A nanobody against the ice-binding protein of Flavobacterium frigoris

A loop methionine offers a flexible, nonpolar side chain among the serines and threonines of this site on the target, the ice-binding protein of Flavobacterium frigoris. The binder is a 124-residue nanobody whose recognition loops are CDR1, CDR2 and CDR3. Every structure and every effect on binding here is a computed judgment, not a measurement.

Target sequence: SDSSSLSVANSTYETTALNSQKSSTDQPNSGSKSGQTLDLVNLGVAANFAILSKTGITDVYKSAITGDVGASPITGAAILLKCDEVTGTIFSVDAAGPACKITDASRLTTAVGDMQIAYDNAAGRLNPDFLNLGAGTIGGKTLTPGLYKWTSTLNIPTDITISGSSTDVWIFQVAGNLNMSSAVRITLAGGAQAKNIFWQTAGAVTLGSTSHFEGNILSQTGINMKTAASINGRMMAQTAVTLQMNTVTIPQ

Starting binder: EVQLLESGGGLVQPGGSLRLSCAASGFTFKYALMSWVRQAPGKGPEWVSGILPGNGFTYYARSVEGRFTISRDNSKNTLYLQMNSLRAEDTAVYYCAKYNGKGGDPYDLSNYHRGQGTLVTVSS

Structure prediction before any mutation:
């Protein structure tokens, strides 16, 4: 039903699995009722990447990345990671870039295409279970499975918990920027798994110093990790990813 | 309030080894970027080594790389510095340091809270 992929006989349009449960703002117990059951966002070939961007990857202080890394269509010269920072493969579109890179423009074209499809799929899910929760500020909350939509910037100024089972899915739609303050941590509870958590943002994502993030980020613009921040998840940006002394681990 | 108590300093001959410890309290230790800083007599302070939150990645100044090993035990809120192949130029007061978390340069020592220090003297 939620098929807007290019692989579906060119039948791309909006679809969704619908439910009627809606949470009002400021009602913390609305999360005791399950939101809609969501299908995963299909990442396709992009799923192999811990970091995928279109305009480059900058790296001010040495970082530690586990997973594949790539950028396209930008030249590999814009991948400013050193080989000893990545446990995985660095892919580039051309002969430029880190000495350890593998030139594979075809793989990157497919991955970037799948990234765009995934972004559109996540952004196109309808009938959110929660609308503008916390009026755009969600510190101190426990988030149950479902579809969340903010019509502006989302701020996470204090710790949050994402709680559910190992098959539950979260999709967070953010129409503006996503800002997580320094030292803030996302904690997974129950059986919740980072691979099933998707954050679609129309604006930039900023992960504050020493913060810890969980899930897959699909940003229409960029993703900026501040000093010593970490993520258990994927970073997929339609512009750039900036790193400084970060730990990035593709989710299991 | 952040408290950092260093121990393990002392007198050691060149080529010897020493292990420094730092007992930390007043913050969530496992979420902090932690570093060792030293100050030799008559010199300014020098960043020595750092370790990311959790059991994170480690960083070393070129002057100590291959000889010093930083580690942490998050269950004991304790930071360690194993110093091997010590040289006279390693003589300094060594400080345990906690990064303030405000996003500034992690090599700028003004972005750290530090303890009272422990003296290491390398001399024949």

Numbering runs sequentially along each chain, not by an antibody scheme. Each candidate makes replacements in the baseline, the best binder design so far.

What's the verdict on P53→W/D105→S, where the CDR2 proline grazes target A228 and the CDR3 aspartate touches and hydrogen-bonds to target Y61? Favorable: predicted binding is stronger, and this becomes the baseline. W53 lies against target H212 and S230, hydrogen-bonding to the latter. S105 touches Y61 without the old bond, and the binder's G104 backbone gains one to target T227. The broad indole plausibly reaches surface that proline cannot, though either replacement could account for the gain.

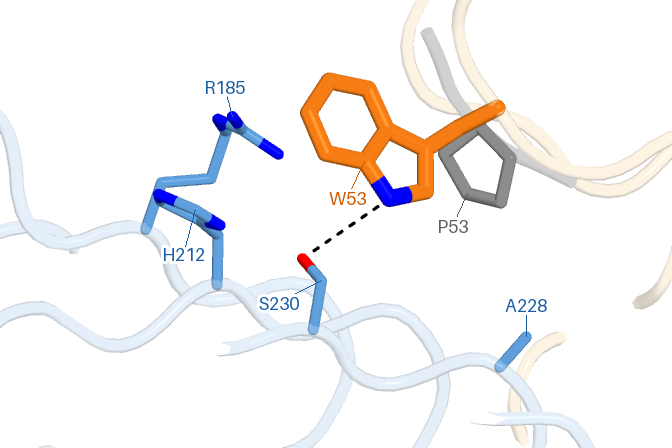
P53→W, with the old side chain gray, the new one orange, and target R185, H212, A228 and S230 blue. These views use one predicted model apiece and draw its polar contacts as dashes; the discussion ignores those that don't recur across predictions.

Does Y99→F/Y107→F bind more tightly or more loosely, given that in CDR3 Y99 meets target T210 and T227, and Y107 meets target Y61 and M245? Far more loosely, by prediction. F99 keeps its partners, but F107 loses M245. Elsewhere, binder W53 loses its bond to target S230, and binder F57 gains target S63. The missing hydroxyls may help position the rings.

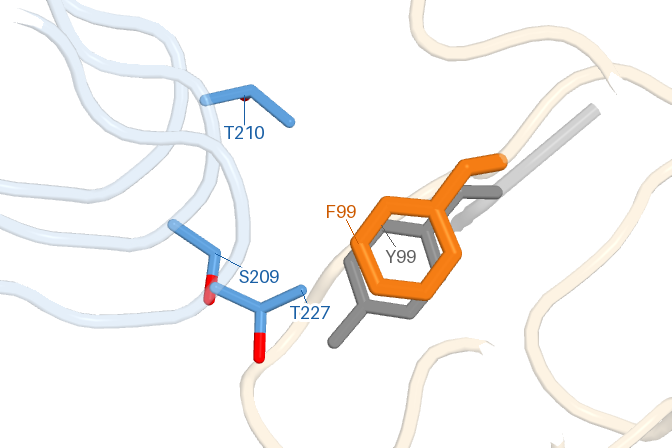
Y99→F beside target S209, T210 and T227.

Does Y59→G/K102→S strengthen the hold, when CDR2's Y59 touches target K62 and M245 and hydrogen-bonds to the K62 backbone, while CDR3's K102 only brushes target S209? No, modelled binding weakens. G59 makes no lasting contact, and S102 stays marginal. The binder's G101 backbone gains a bond to S209, but G104 and S105 let go of target T227 and Y61. Glycine may leave CDR2 too flexible, although its effect is not isolated.

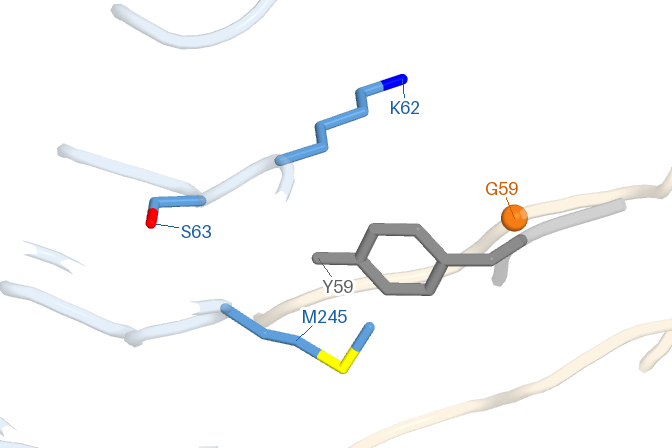
Y59→G beside target K62, S63 and M245.

What does L33→Y, replacing a CDR1 leucine that rests on target A228 and M245, do to the complex? It greatly weakens it in the prediction. Y33 retains only M245, binder Y107 loses that methionine, and binder G104 loses its bond to target T227. The larger ring probably crowds CDR3.

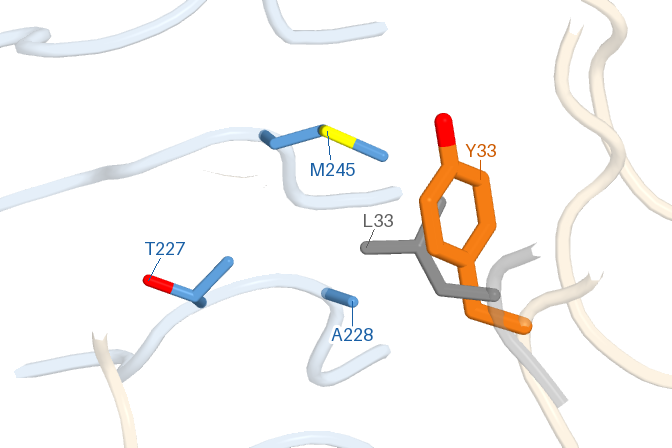
L33→Y with target T227, A228 and M245.

Does W53→P/Y107→F make a better or worse binder, with W53 lying on target H212 and bonded to S230, and Y107 against target Y61 and M245? A worse one, as computed. The restored proline finds no stable partner, while F107 keeps the tyrosine's. Binder L52, G104 and S105 lose contacts with target A228, T227 and Y61, respectively. Losing the indole is a plausible cost, but the replacement at 107 may contribute too.

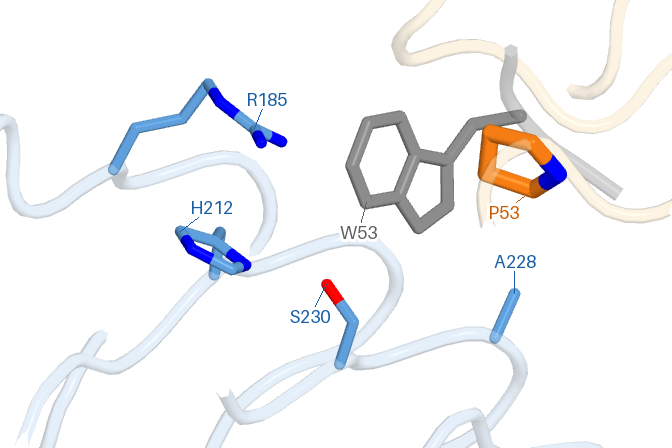
W53→P near target R185, H212, A228 and S230.

What's the verdict on L52→F/F57→D in CDR2, where L52 touches target A228 and M245 and F57 touches target A64? Strongly unfavorable for predicted binding. The binder cannot be placed reliably, so its new contacts are unknown. Extra bulk at 52 could clash, and a charge at 57 would be poorly matched to alanine.

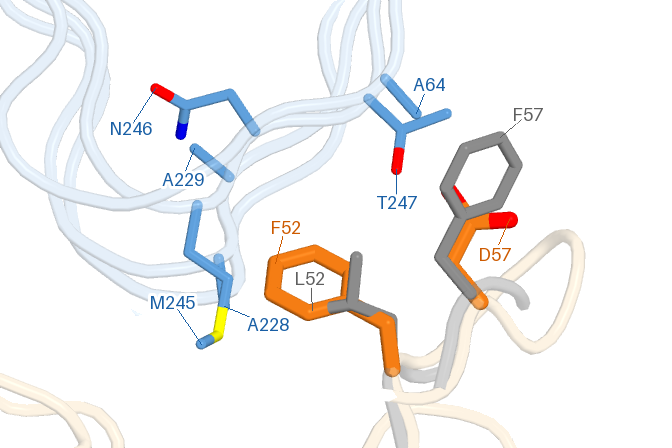
L52→F/F57→D laid onto the baseline's pose, with target A64, A228, A229, M245, N246 and T247.

Is binding tighter or looser with L52→S/P106→G, which removes that same leucine from target A228 and M245, and a CDR3 proline from target Y61, T227 and M245? It is expected to be much looser. No dependable arrangement emerges. Both replacements strip nonpolar surface from around the methionine, and glycine also frees the backbone, so either could be responsible.

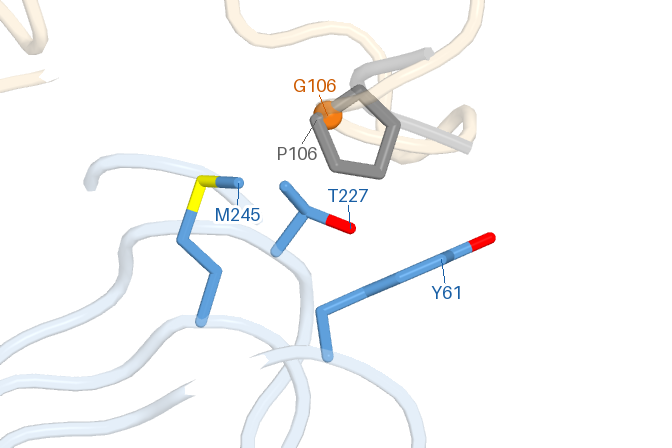
P106→G with target Y61, T227 and M245.

Does G101→Y, at a CDR3 glycine whose backbone hydrogen-bonds to target S182, strengthen the hold? No, predicted binding gets weaker. Y101 touches target A183 and T210, but the backbone bond disappears. A large ring seems a poor trade beside these small, mostly polar residues.

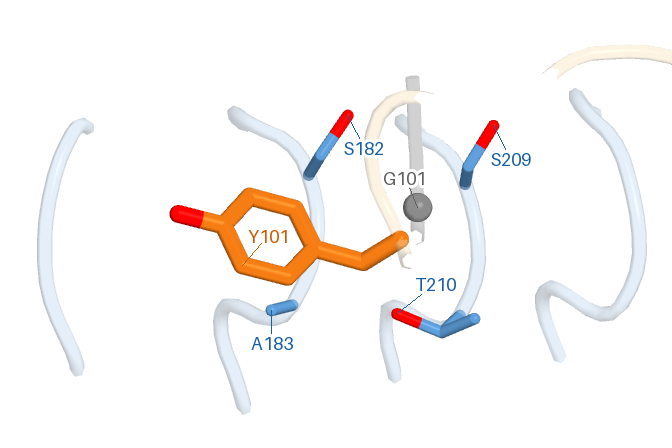
G101→Y beside target S182, A183, S209 and T210.

What does P106→H do to the complex, given the proline's seat among target Y61, T227 and M245? It sharply lowers its computed strength. The binder's position becomes uncertain. This lone replacement suggests that proline's compact shape or backbone restraint matters, and the larger, polar histidine supplies neither.

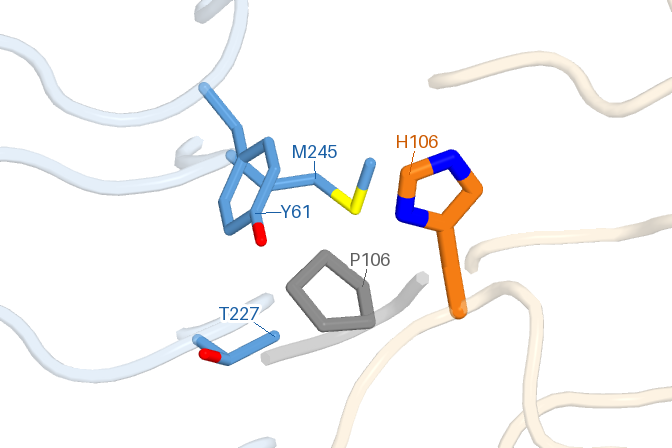
P106→H among target Y61, T227 and M245.

Is the binder better or worse with Y107→F alone, at the tyrosine touching target Y61 and M245? Much worse, by prediction. F107 keeps Y61 but loses M245, hinting that the hydroxyl helps seat the ring. That explanation is incomplete: alongside W53→P, the same phenylalanine keeps M245 and the setback is smaller.

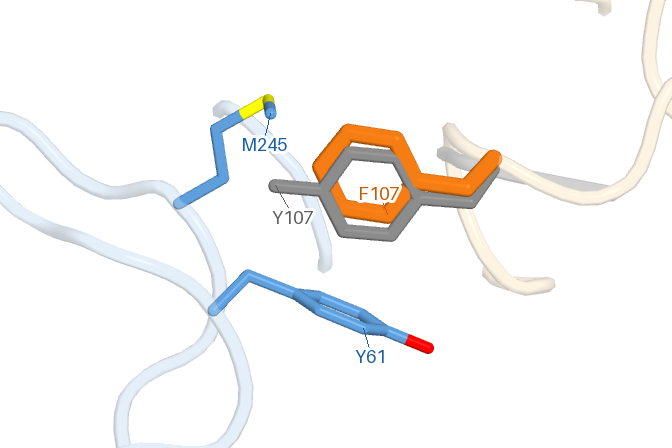
Y107→F beside target Y61 and M245.

What's the verdict on G101→L, at the glycine with the backbone bond to target S182? Unfavorable: modelled binding is weaker. L101 keeps that bond and reaches target A183, but binder G103 loses its backbone bond to target S209, and binder S105 leaves target Y61. Making room for leucine probably shifts the loop.

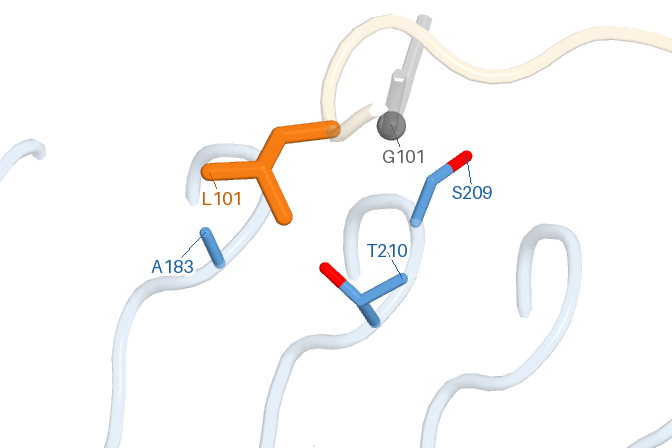
G101→L near target A183, S209 and T210.

Does Y99→H/G101→Q bind more tightly or more loosely, replacing the ring on target T210 and T227 and the glycine bonded to target S182? Far more loosely, as computed. There is no trustworthy structure to inspect. Histidine may cover the threonines less well, or glutamine may crowd the loop.

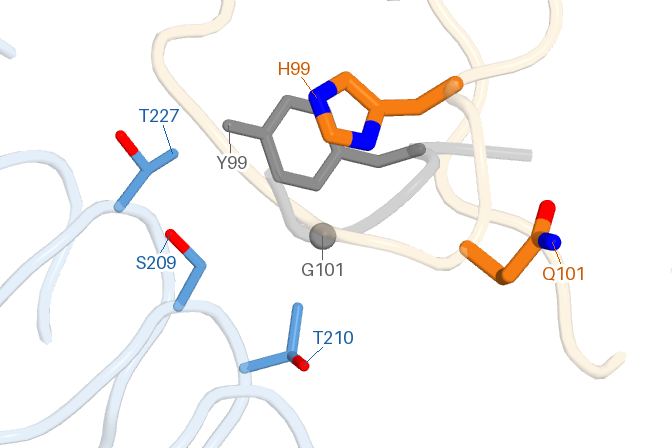
Y99→H/G101→Q with target S209, T210 and T227.

Does Y99→S/G103→P strengthen the hold, where Y99 covers target T210 and T227 and the G103 backbone in CDR3 bonds to target S209? No, predicted binding falls steeply. The new contacts cannot be established. Serine gives up the ring, while proline restricts the backbone and lacks an amide hydrogen, and either change could unsettle CDR3.

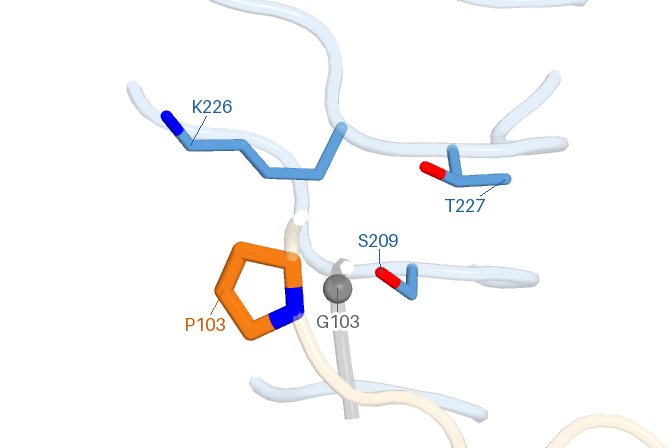
G103→P near target S209, K226 and T227.

What does Y31→V/L33→Y do to the complex, with CDR1's Y31 leaning on target R185 and L33 on target A228 and M245? It is predicted to weaken it severely. The model settles on no convincing placement. Since L33→Y is similarly costly alone, this says little about valine at 31.

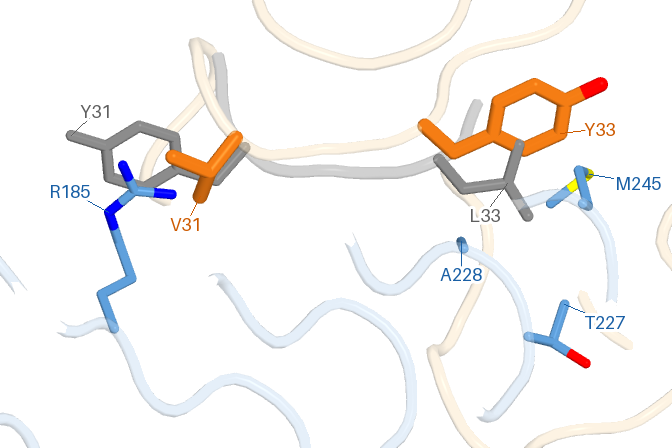
Y31→V/L33→Y with target R185, T227, A228 and M245.

Does G101→N make a better or worse binder than the glycine, with its backbone bond to target S182? Neither: predicted binding is comparable, and the baseline keeps glycine. N101 preserves that bond while touching and hydrogen-bonding to target T210. A short polar side chain apparently suits this edge better than leucine or tyrosine, though the added bond brings no clear gain.

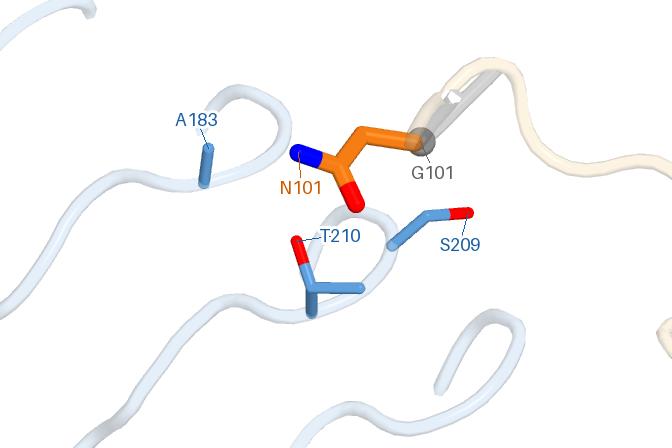
G101→N beside target A183, S209 and T210.

What's the verdict on Y59→V, at the tyrosine that touches target K62 and M245 and bonds to the K62 backbone? Favorable: computed binding is stronger, and this becomes the baseline. V59 only skims those residues, while binder F57 gains target S63. The contacts alone do not explain the improvement. Valine favors an extended backbone and may support this stretch in a way glycine cannot.

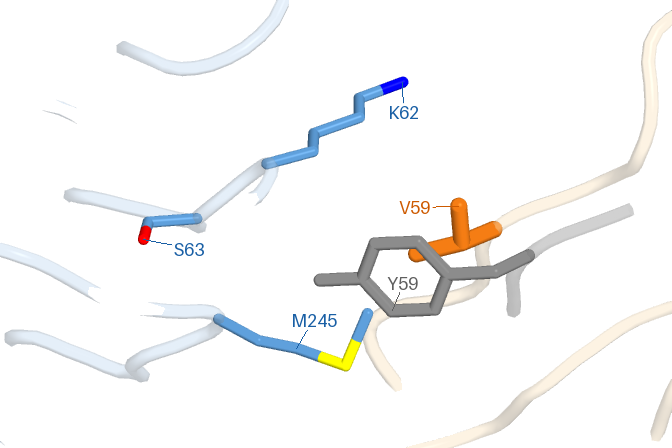
Y59→V near target K62, S63 and M245.

The best design overall carries P53→W/Y59→V/D105→S. It is predicted to bind better than the starting nanobody, with moderate confidence in the modelled interface.

Final binder: EVQLLESGGGLVQPGGSLRLSCAASGFTFKYALMSWVRQAPGKGPEWVSGILWGNGFTVYARSVEGRFTISRDNSKNTLYLQMNSLRAEDTAVYYCAKYNGKGGSPYDLSNYHRGQGTLVTVSS

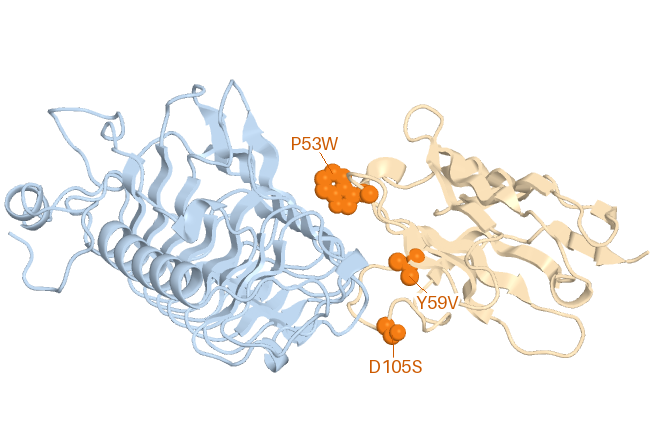
The whole final complex, target pale blue and binder pale orange, with the side chains from P53→W/Y59→V/D105→S as orange spheres.

What does this target want from a binder? The predictions favor a close, largely nonpolar fit around target M245, supplied by binder L33, L52, P106 and Y107, with the last two also meeting target Y61. Single replacements give the clearest support for leucine at 33, proline at 106 and tyrosine, hydroxyl included, at 107.

Around that center, they favor aromatic binder residues: Y31 on target R185, W53 across target R185, H212 and S230, F57 along target K62 to A64, and Y99 on target T210 and T227. These preferences are less certain because they come from paired replacements, as does that for S105 beside target Y61. Binder glycines 103 and 104 supply backbone bonds to target S209 and T227. Position 101 accepts glycine or asparagine, and 59 does better with valine than tyrosine despite touching less.

The predictions argue against tyrosine at 33, histidine at 106, phenylalanine at 107 and bulky hydrophobic side chains at 101. More tentatively, they disfavor resizing the leucine at 52, a negative charge at 57, glycine at 59, giving up the tyrosine at 99 and proline at 103.